Changing a minibinder against a DUF6876 protein

The target is a bacterial DUF6876 domain-containing protein.

Target sequence: MKTPRQIVTELKQFTGSSIFYKHWLGLKYTDGIKYLADETNCYWLLDAIFSHQTKKLLSNPNLQEFQIWHLRVDNNSGVLICEWDTNQELLRQEIEYTDFPLSHIKLYLVETVLILPSEY

Starting binder: MSRREQYEEIMRRSLELLAEREPRVRSARLEGDDIVIRFRDGREKRSEFVYEEDFTEPMREFLEEVFQ

All structures and binding outcomes here are predictions drawn from a modelled interface, not measurements.

What happens on changing binder Ser14 to Ala, where the first helix rests against target Trp24 and Leu25? The modelled interaction gets stronger, and this mutant becomes the parent, the design on which further changes are made. Alanine keeps both contacts, probably suiting these nonpolar neighbours better than a hydroxyl does. Elsewhere, binder Arg3 gains a salt bridge to target Asp99.

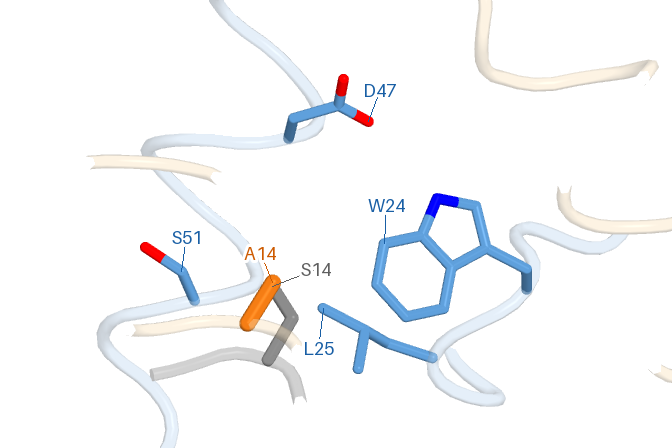
Ser14 to Ala, old side chain gray and new orange, with target Trp24, Leu25, Asp47 and Ser51 in blue. Throughout, dashed lines are the polar contacts of just the one model drawn; the text follows the consensus of the predictions, so the two can differ.

Binder Met1 touches target Glu96, and binder Leu17 meets target Ser51, Gln53 and Thr54. What do Met1 to Arg and Leu17 to Val do together? The mutant is predicted to bind more tightly and becomes the parent. The arginine forms a salt bridge with target Glu96, while the valine adds target Leu25 to its neighbours. Either charge pairing or a closer fit could be responsible.

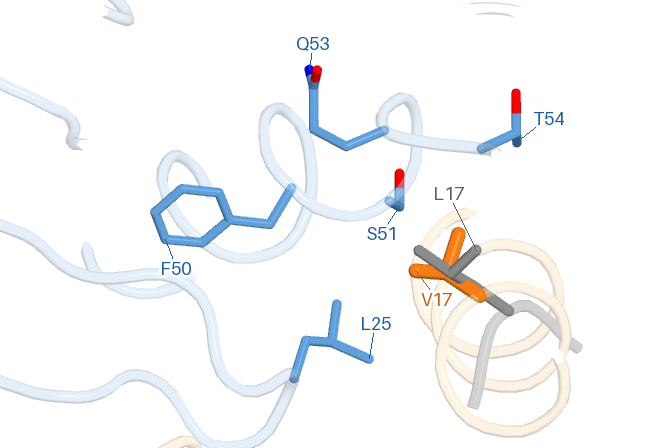
Leu17 to Val, with target Leu25, Ser51, Gln53 and Thr54.

Binder Glu20 lies against target Thr54 and Lys55, hydrogen bonding to the lysine's backbone, while binder Glu53 sits near the like-charged target Asp99. How do Glu20 to Asn and Glu53 to Met fare? They are expected to hurt. The asparagine retains only a contact with Lys55, and the methionine finds no lasting partner. Losing the hydrogen bond may outweigh any relief from repulsion.

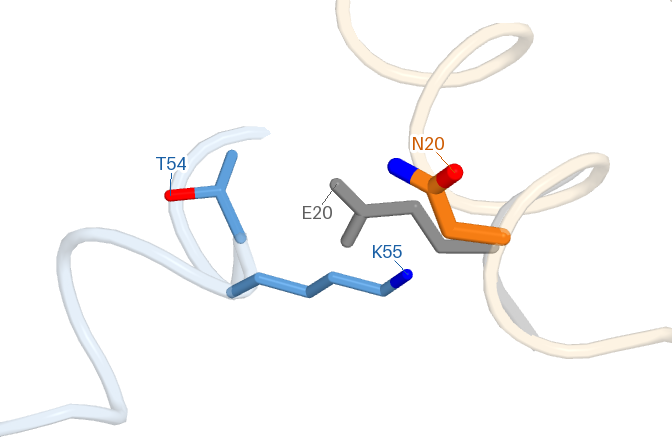
Glu20 to Asn beside target Thr54 and Lys55.

In the binder's second helix, Thr56 touches target Trp24 and Tyr43 and hydrogen bonds to target Asp47. What about Thr56 to Glu, with Glu53 to Asp near target Asp99? Predicted binding is about the same, so the parent stays. The new glutamate meets target His23 and Tyr43 but approaches Asp47, while the aspartate grazes target Asn41. One repulsion may simply replace another.

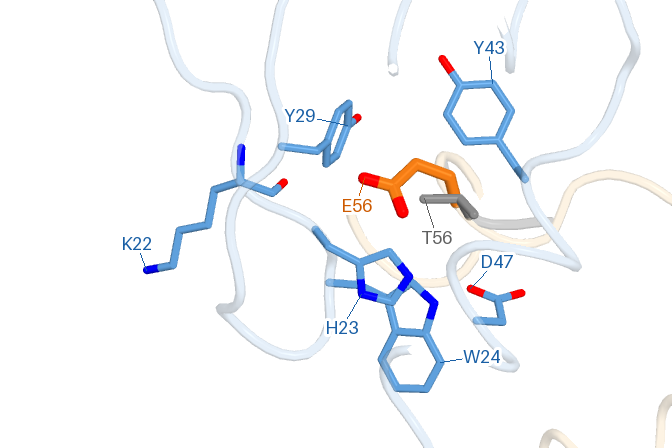
Thr56 to Glu among target His23, Trp24, Tyr43 and Asp47.

Binder Ser2 brushes target Tyr97, and binder Val17 nestles among target Leu25, Ser51, Gln53 and Thr54. What follows from Ser2 to Val and Val17 to Tyr? The modelled interaction gets weaker. The new valine reaches target Trp44 and Ile95, while the tyrosine gains target Leu27 but leaves Ser51 and Thr54. The ring may be too large for that spot, though its effect is not isolated.

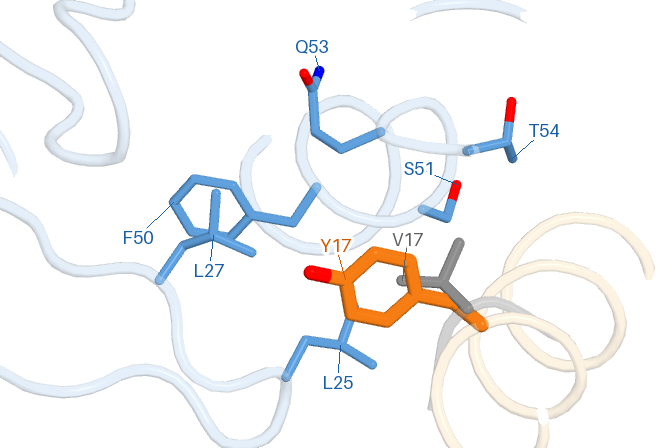
Val17 to Tyr, with target Leu25, Leu27, Ser51, Gln53 and Thr54.

Binder Arg13 lies along target Ser51 and His52, and binder Glu20 along target Thr54 and Lys55. Do Arg13 to Lys and Glu20 to Lys help or hurt? The pair is predicted to be harmful. Binder Lys13 keeps only Ser51, and binder Lys20 has no stable contact, perhaps because target Lys55 repels it.

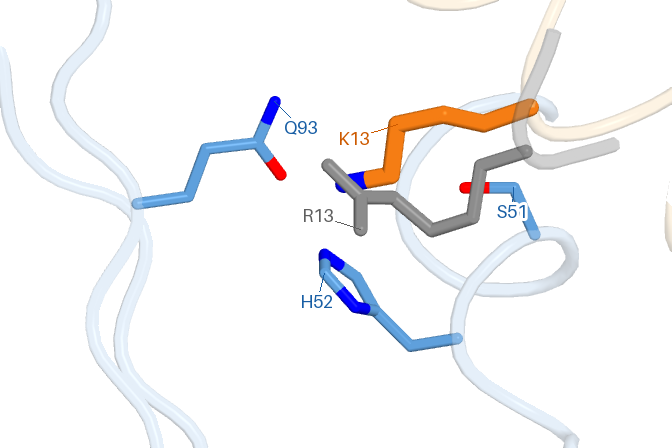
Arg13 to Lys near target Ser51, His52 and Gln93.

What comes of Asp54 to Asn, in a binder loop that leans on target Tyr43? The change is predicted to be harmless but brings no gain and is not kept. Asparagine only skims the ring, suggesting that neither this contact nor the negative charge matters much here.

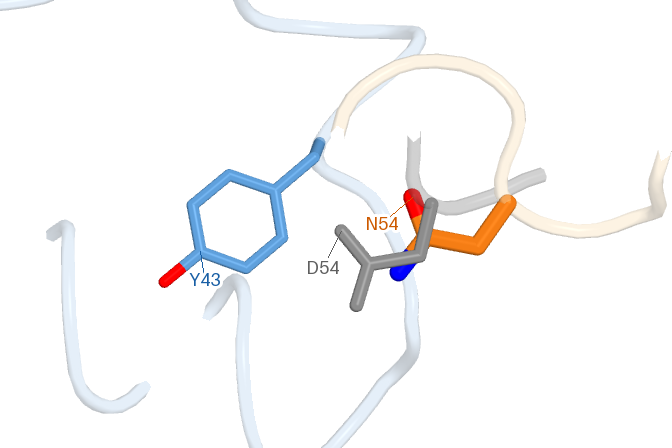
Asp54 to Asn beside target Tyr43.

Binder Glu44 sits on a strand and has no regular contact with the target. What does Glu44 to Arg do? The modelled interaction is essentially unchanged, and the parent stays. Arginine finds no partner either, which probably explains why reversing the charge is tolerated.

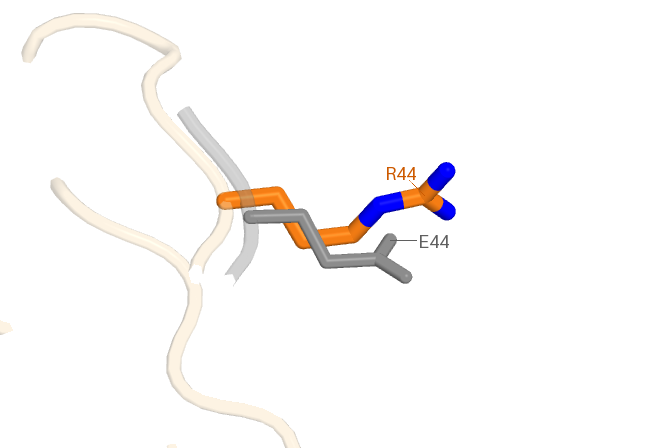
Glu44 to Arg, with no target residue close enough to draw.

Binder Ile10 rests on target Asp47 and Ala48, while binder Arg21 touches target Leu27 and hydrogen bonds to the backbone of target Leu25. How about Ile10 to Tyr with Arg21 to Asn? This mutant is predicted to bind much more weakly. The tyrosine trades Asp47 for target Trp44, and the asparagine loses hold altogether. Added bulk at one site, lost reach at the other, or both could be the cause.

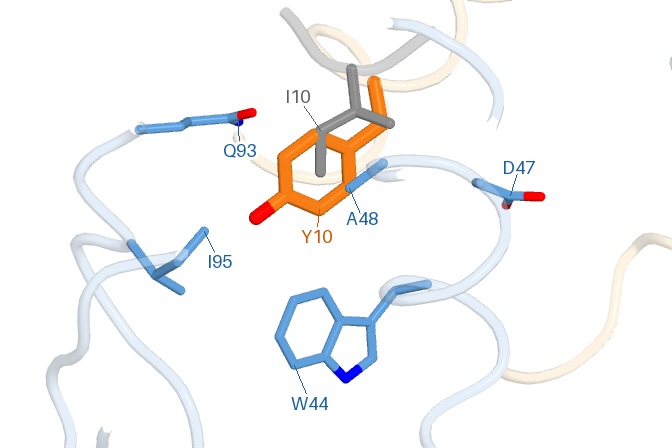
Ile10 to Tyr, with target Trp44, Asp47 and Ala48.

Binder Ala14 sits among target Trp24, Leu25 and Ser51. What is the effect of Ala14 to Trp? The modelled interaction gets far weaker. Tryptophan reaches target His23 and Asp47 but leaves Leu25, and binder Met11 comes away from target Trp24. The large ring probably disturbs how the helix sits.

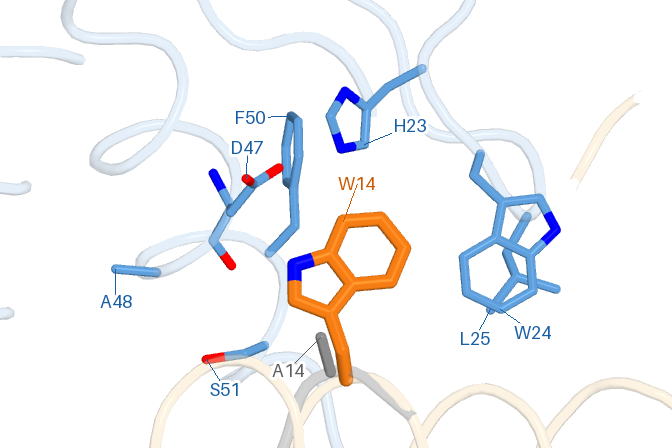
Ala14 to Trp among target His23, Trp24, Leu25, Asp47 and Ser51.

What if that same site takes Ala14 to Val, alongside Arg60 to Ser where the binder grazes target Lys22 and Trp24? The pair is expected to hurt greatly. The serine remains peripheral, the valine trades target Leu25 for Asp47, and binder Arg13 loses target Ser51 and His52. Even a small branched side chain may crowd position 14, although the serine could share the blame.

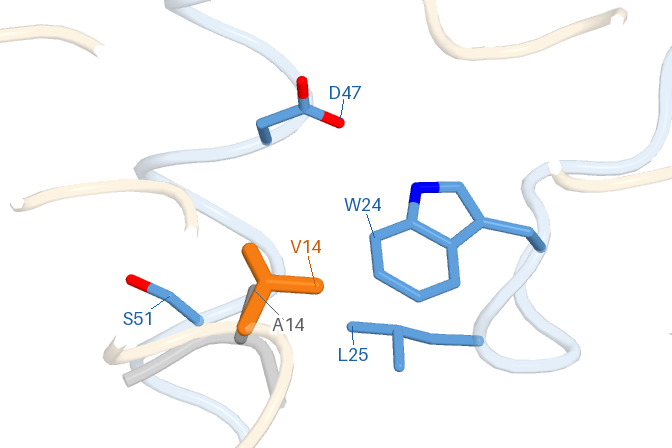
Ala14 to Val, with target Trp24, Leu25, Asp47 and Ser51.

Binder Arg13 spans target Ser51 and His52, and binder Met59 touches target Trp24. Where do Arg13 to Val and Met59 to Val lead? The mutant is predicted to bind more weakly. Binder Val13 reaches only Ser51, and binder Val59 makes no lasting contact, so the valines may be too short.

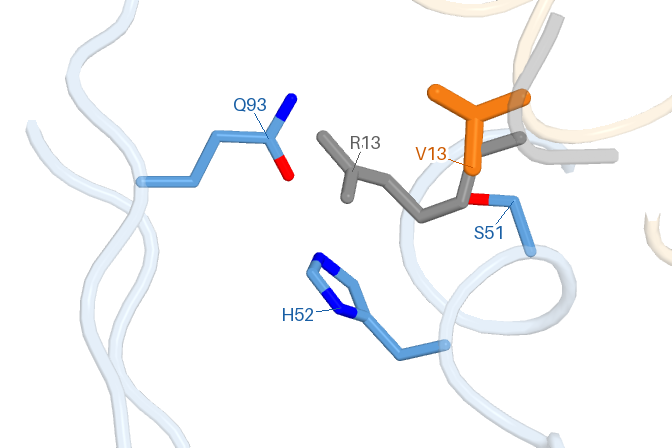
Arg13 to Val near target Ser51, His52 and Gln93.

How does the binder fare with Ala14 to Tyr, facing target Trp24, Leu25 and Ser51? The change is predicted to be very harmful. Tyrosine hydrogen bonds to target His23 and reaches target Phe50, but binder Met11 loses target Trp24, and binder Val17 loses target Gln53 and Thr54. A new hydrogen bond apparently cannot repay disrupted packing along the helix.

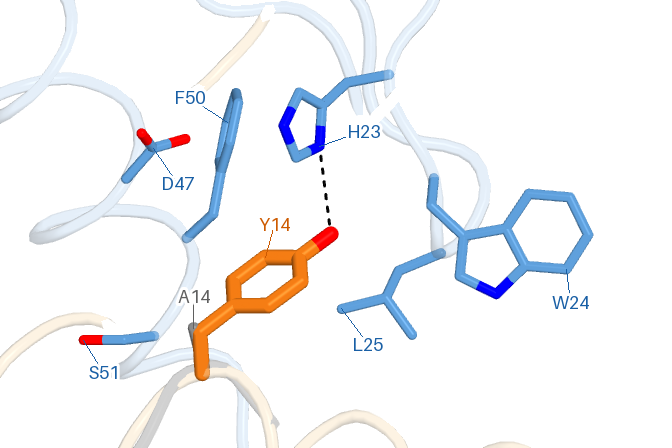
Ala14 to Tyr among target His23, Trp24, Leu25, Phe50 and Ser51.

Binder Tyr7 lies against target Trp44. What results from Tyr7 to Leu? Predicted binding hardly moves, and the parent is retained. Leucine only brushes Trp44, but binder Asp54 now meets that ring, which may compensate.

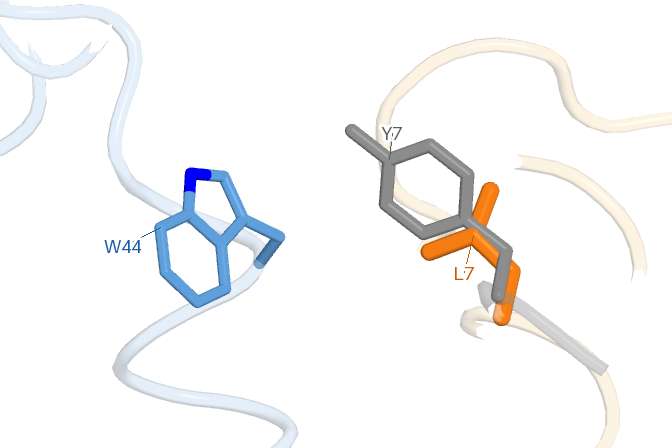
Tyr7 to Leu beside target Trp44.

Binder Asp54 and Thr56 both touch target Tyr43, and the threonine also meets target Trp24 and hydrogen bonds to target Asp47. What do Asp54 to Val and Thr56 to Gln bring? The modelled interaction gets much stronger, making this mutant the parent. Neither new residue holds the target, so their own contacts do not explain the gain. Elsewhere, binder Leu18 meets target Leu25, binder Glu53 hydrogen bonds to target Trp44, and binder Arg60 settles on target Tyr43. The pair may let the binder sit in a better position.

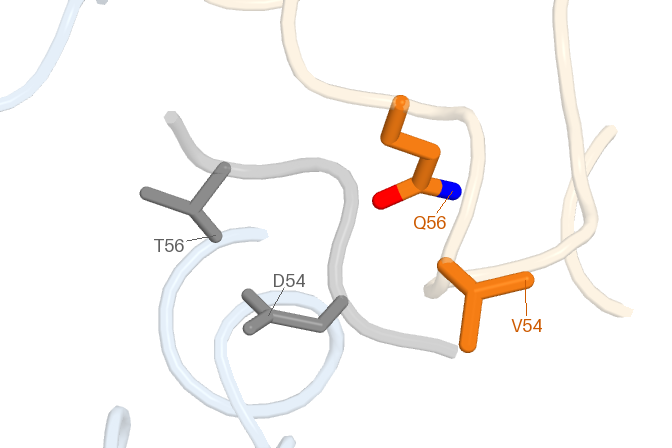
Asp54 to Val and Thr56 to Gln, with the old binder overlaid on the new pose and no target residue close enough to draw.

What happens with Arg21 to Asp, where the binder touches target Leu27 and hydrogen bonds to the backbone of target Leu25? The mutant is predicted to bind far more weakly. Aspartate merely grazes target Lys55, and binder Leu18 loses target Trp24 and Leu25. The likely reason is that a short acid can neither reach the backbone carbonyl nor donate a hydrogen bond to it.

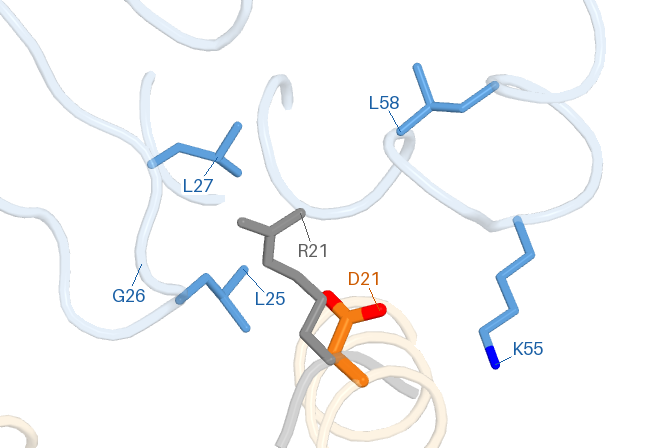
Arg21 to Asp, with target Leu25, Leu27 and Lys55.

Binder Arg3 rests on target Tyr97, while binder Glu20 holds target Thr54 and Lys55. How do Arg3 to Met and Glu20 to Arg turn out? They are expected to hurt badly. Methionine keeps Tyr97, but the new arginine has no stable partner, and fresh hydrogen bonds from binder Arg13 do not make up the loss. Repulsion from target Lys55 may contribute, as may removing the charge at position 3.

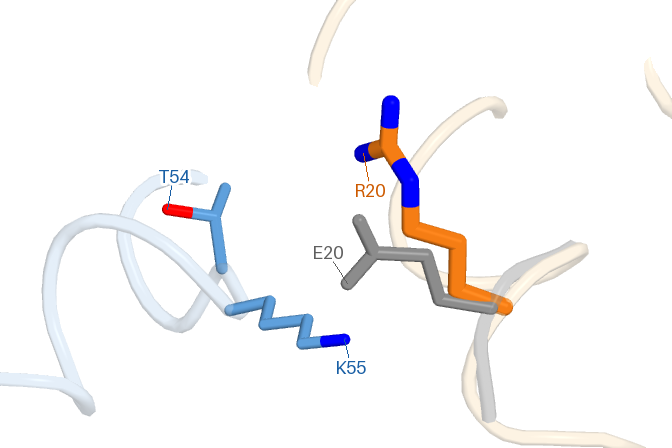
Glu20 to Arg beside target Thr54 and Lys55.

What does Arg3 to Glu do alone, at the binder's contact with target Tyr97? The modelled interaction becomes much weaker. Glutamate still touches the ring, but binder Tyr7 loses target Asp47, and binder Ala14 loses target Ser51. A negative charge plausibly sits poorly by the target loop carrying Glu96 and Asp99.

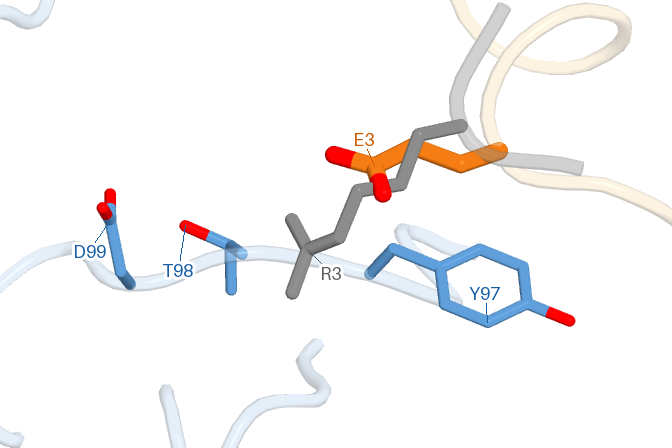
Arg3 to Glu, with target Tyr97, Thr98 and Asp99.

Binder Met11 meets target Trp24, and binder Arg13 meets target Ser51 and His52. What about Met11 to Leu with Arg13 to His? Much weaker binding is predicted. Leucine keeps Trp24, but histidine only skims Ser51, and binder Glu53 and Arg60 lose their links to target Trp44 and Tyr43. Lost reach at position 13 would fit the other mutants there, though the leucine may also matter.

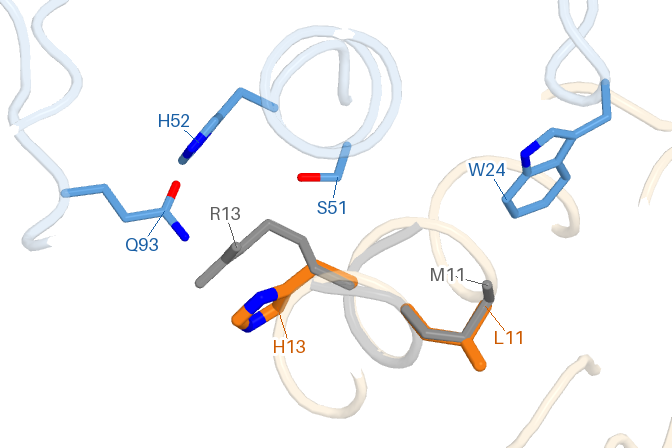
Met11 to Leu and Arg13 to His, with target Trp24, Ser51 and His52.

The best design carries Met1 to Arg, Ser14 to Ala, Leu17 to Val, Asp54 to Val and Thr56 to Gln, and is predicted to bind much more tightly than the start.

Its sequence: RSRREQYEEIMRRALEVLAEREPRVRSARLEGDDIVIRFRDGREKRSEFVYEEVFQEPMREFLEEVFQ

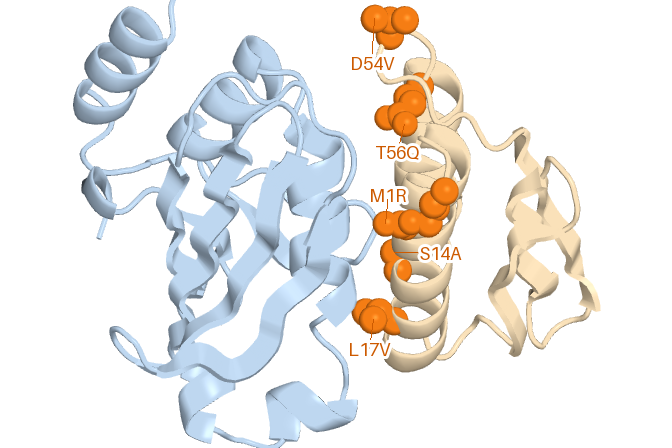
The final complex, target pale blue and binder pale orange, with side chains that differ from the start as orange spheres.

The predictions favor a binder whose first helix lies close against target Trp24, Leu25 and Ser51. That calls for tiny, nonpolar Ala14, with binder Ile10, Met11, Leu15, Val17, Leu18 and Leu63 supplying hydrophobic contact. Around this core they favor long charged side chains: binder Arg1 and Arg3 by the target's acidic loop, Arg13 across target Ser51 and His52, and Glu20 and Arg21 bonding to the target backbone. Of these charged residues, only Arg3 and Arg21 are tested alone.

Binder Val54 and Gln56 are favored as a pair, with nearby Glu53 and Arg60 making the contacts, while positions 7 and 44 tolerate the changes tried. The things to avoid on the binder are bulk at 14 and acids at 3 or 21, and, less certainly, aromatic rings at 10 or 17, shorter side chains at 13 and positive charge at 20.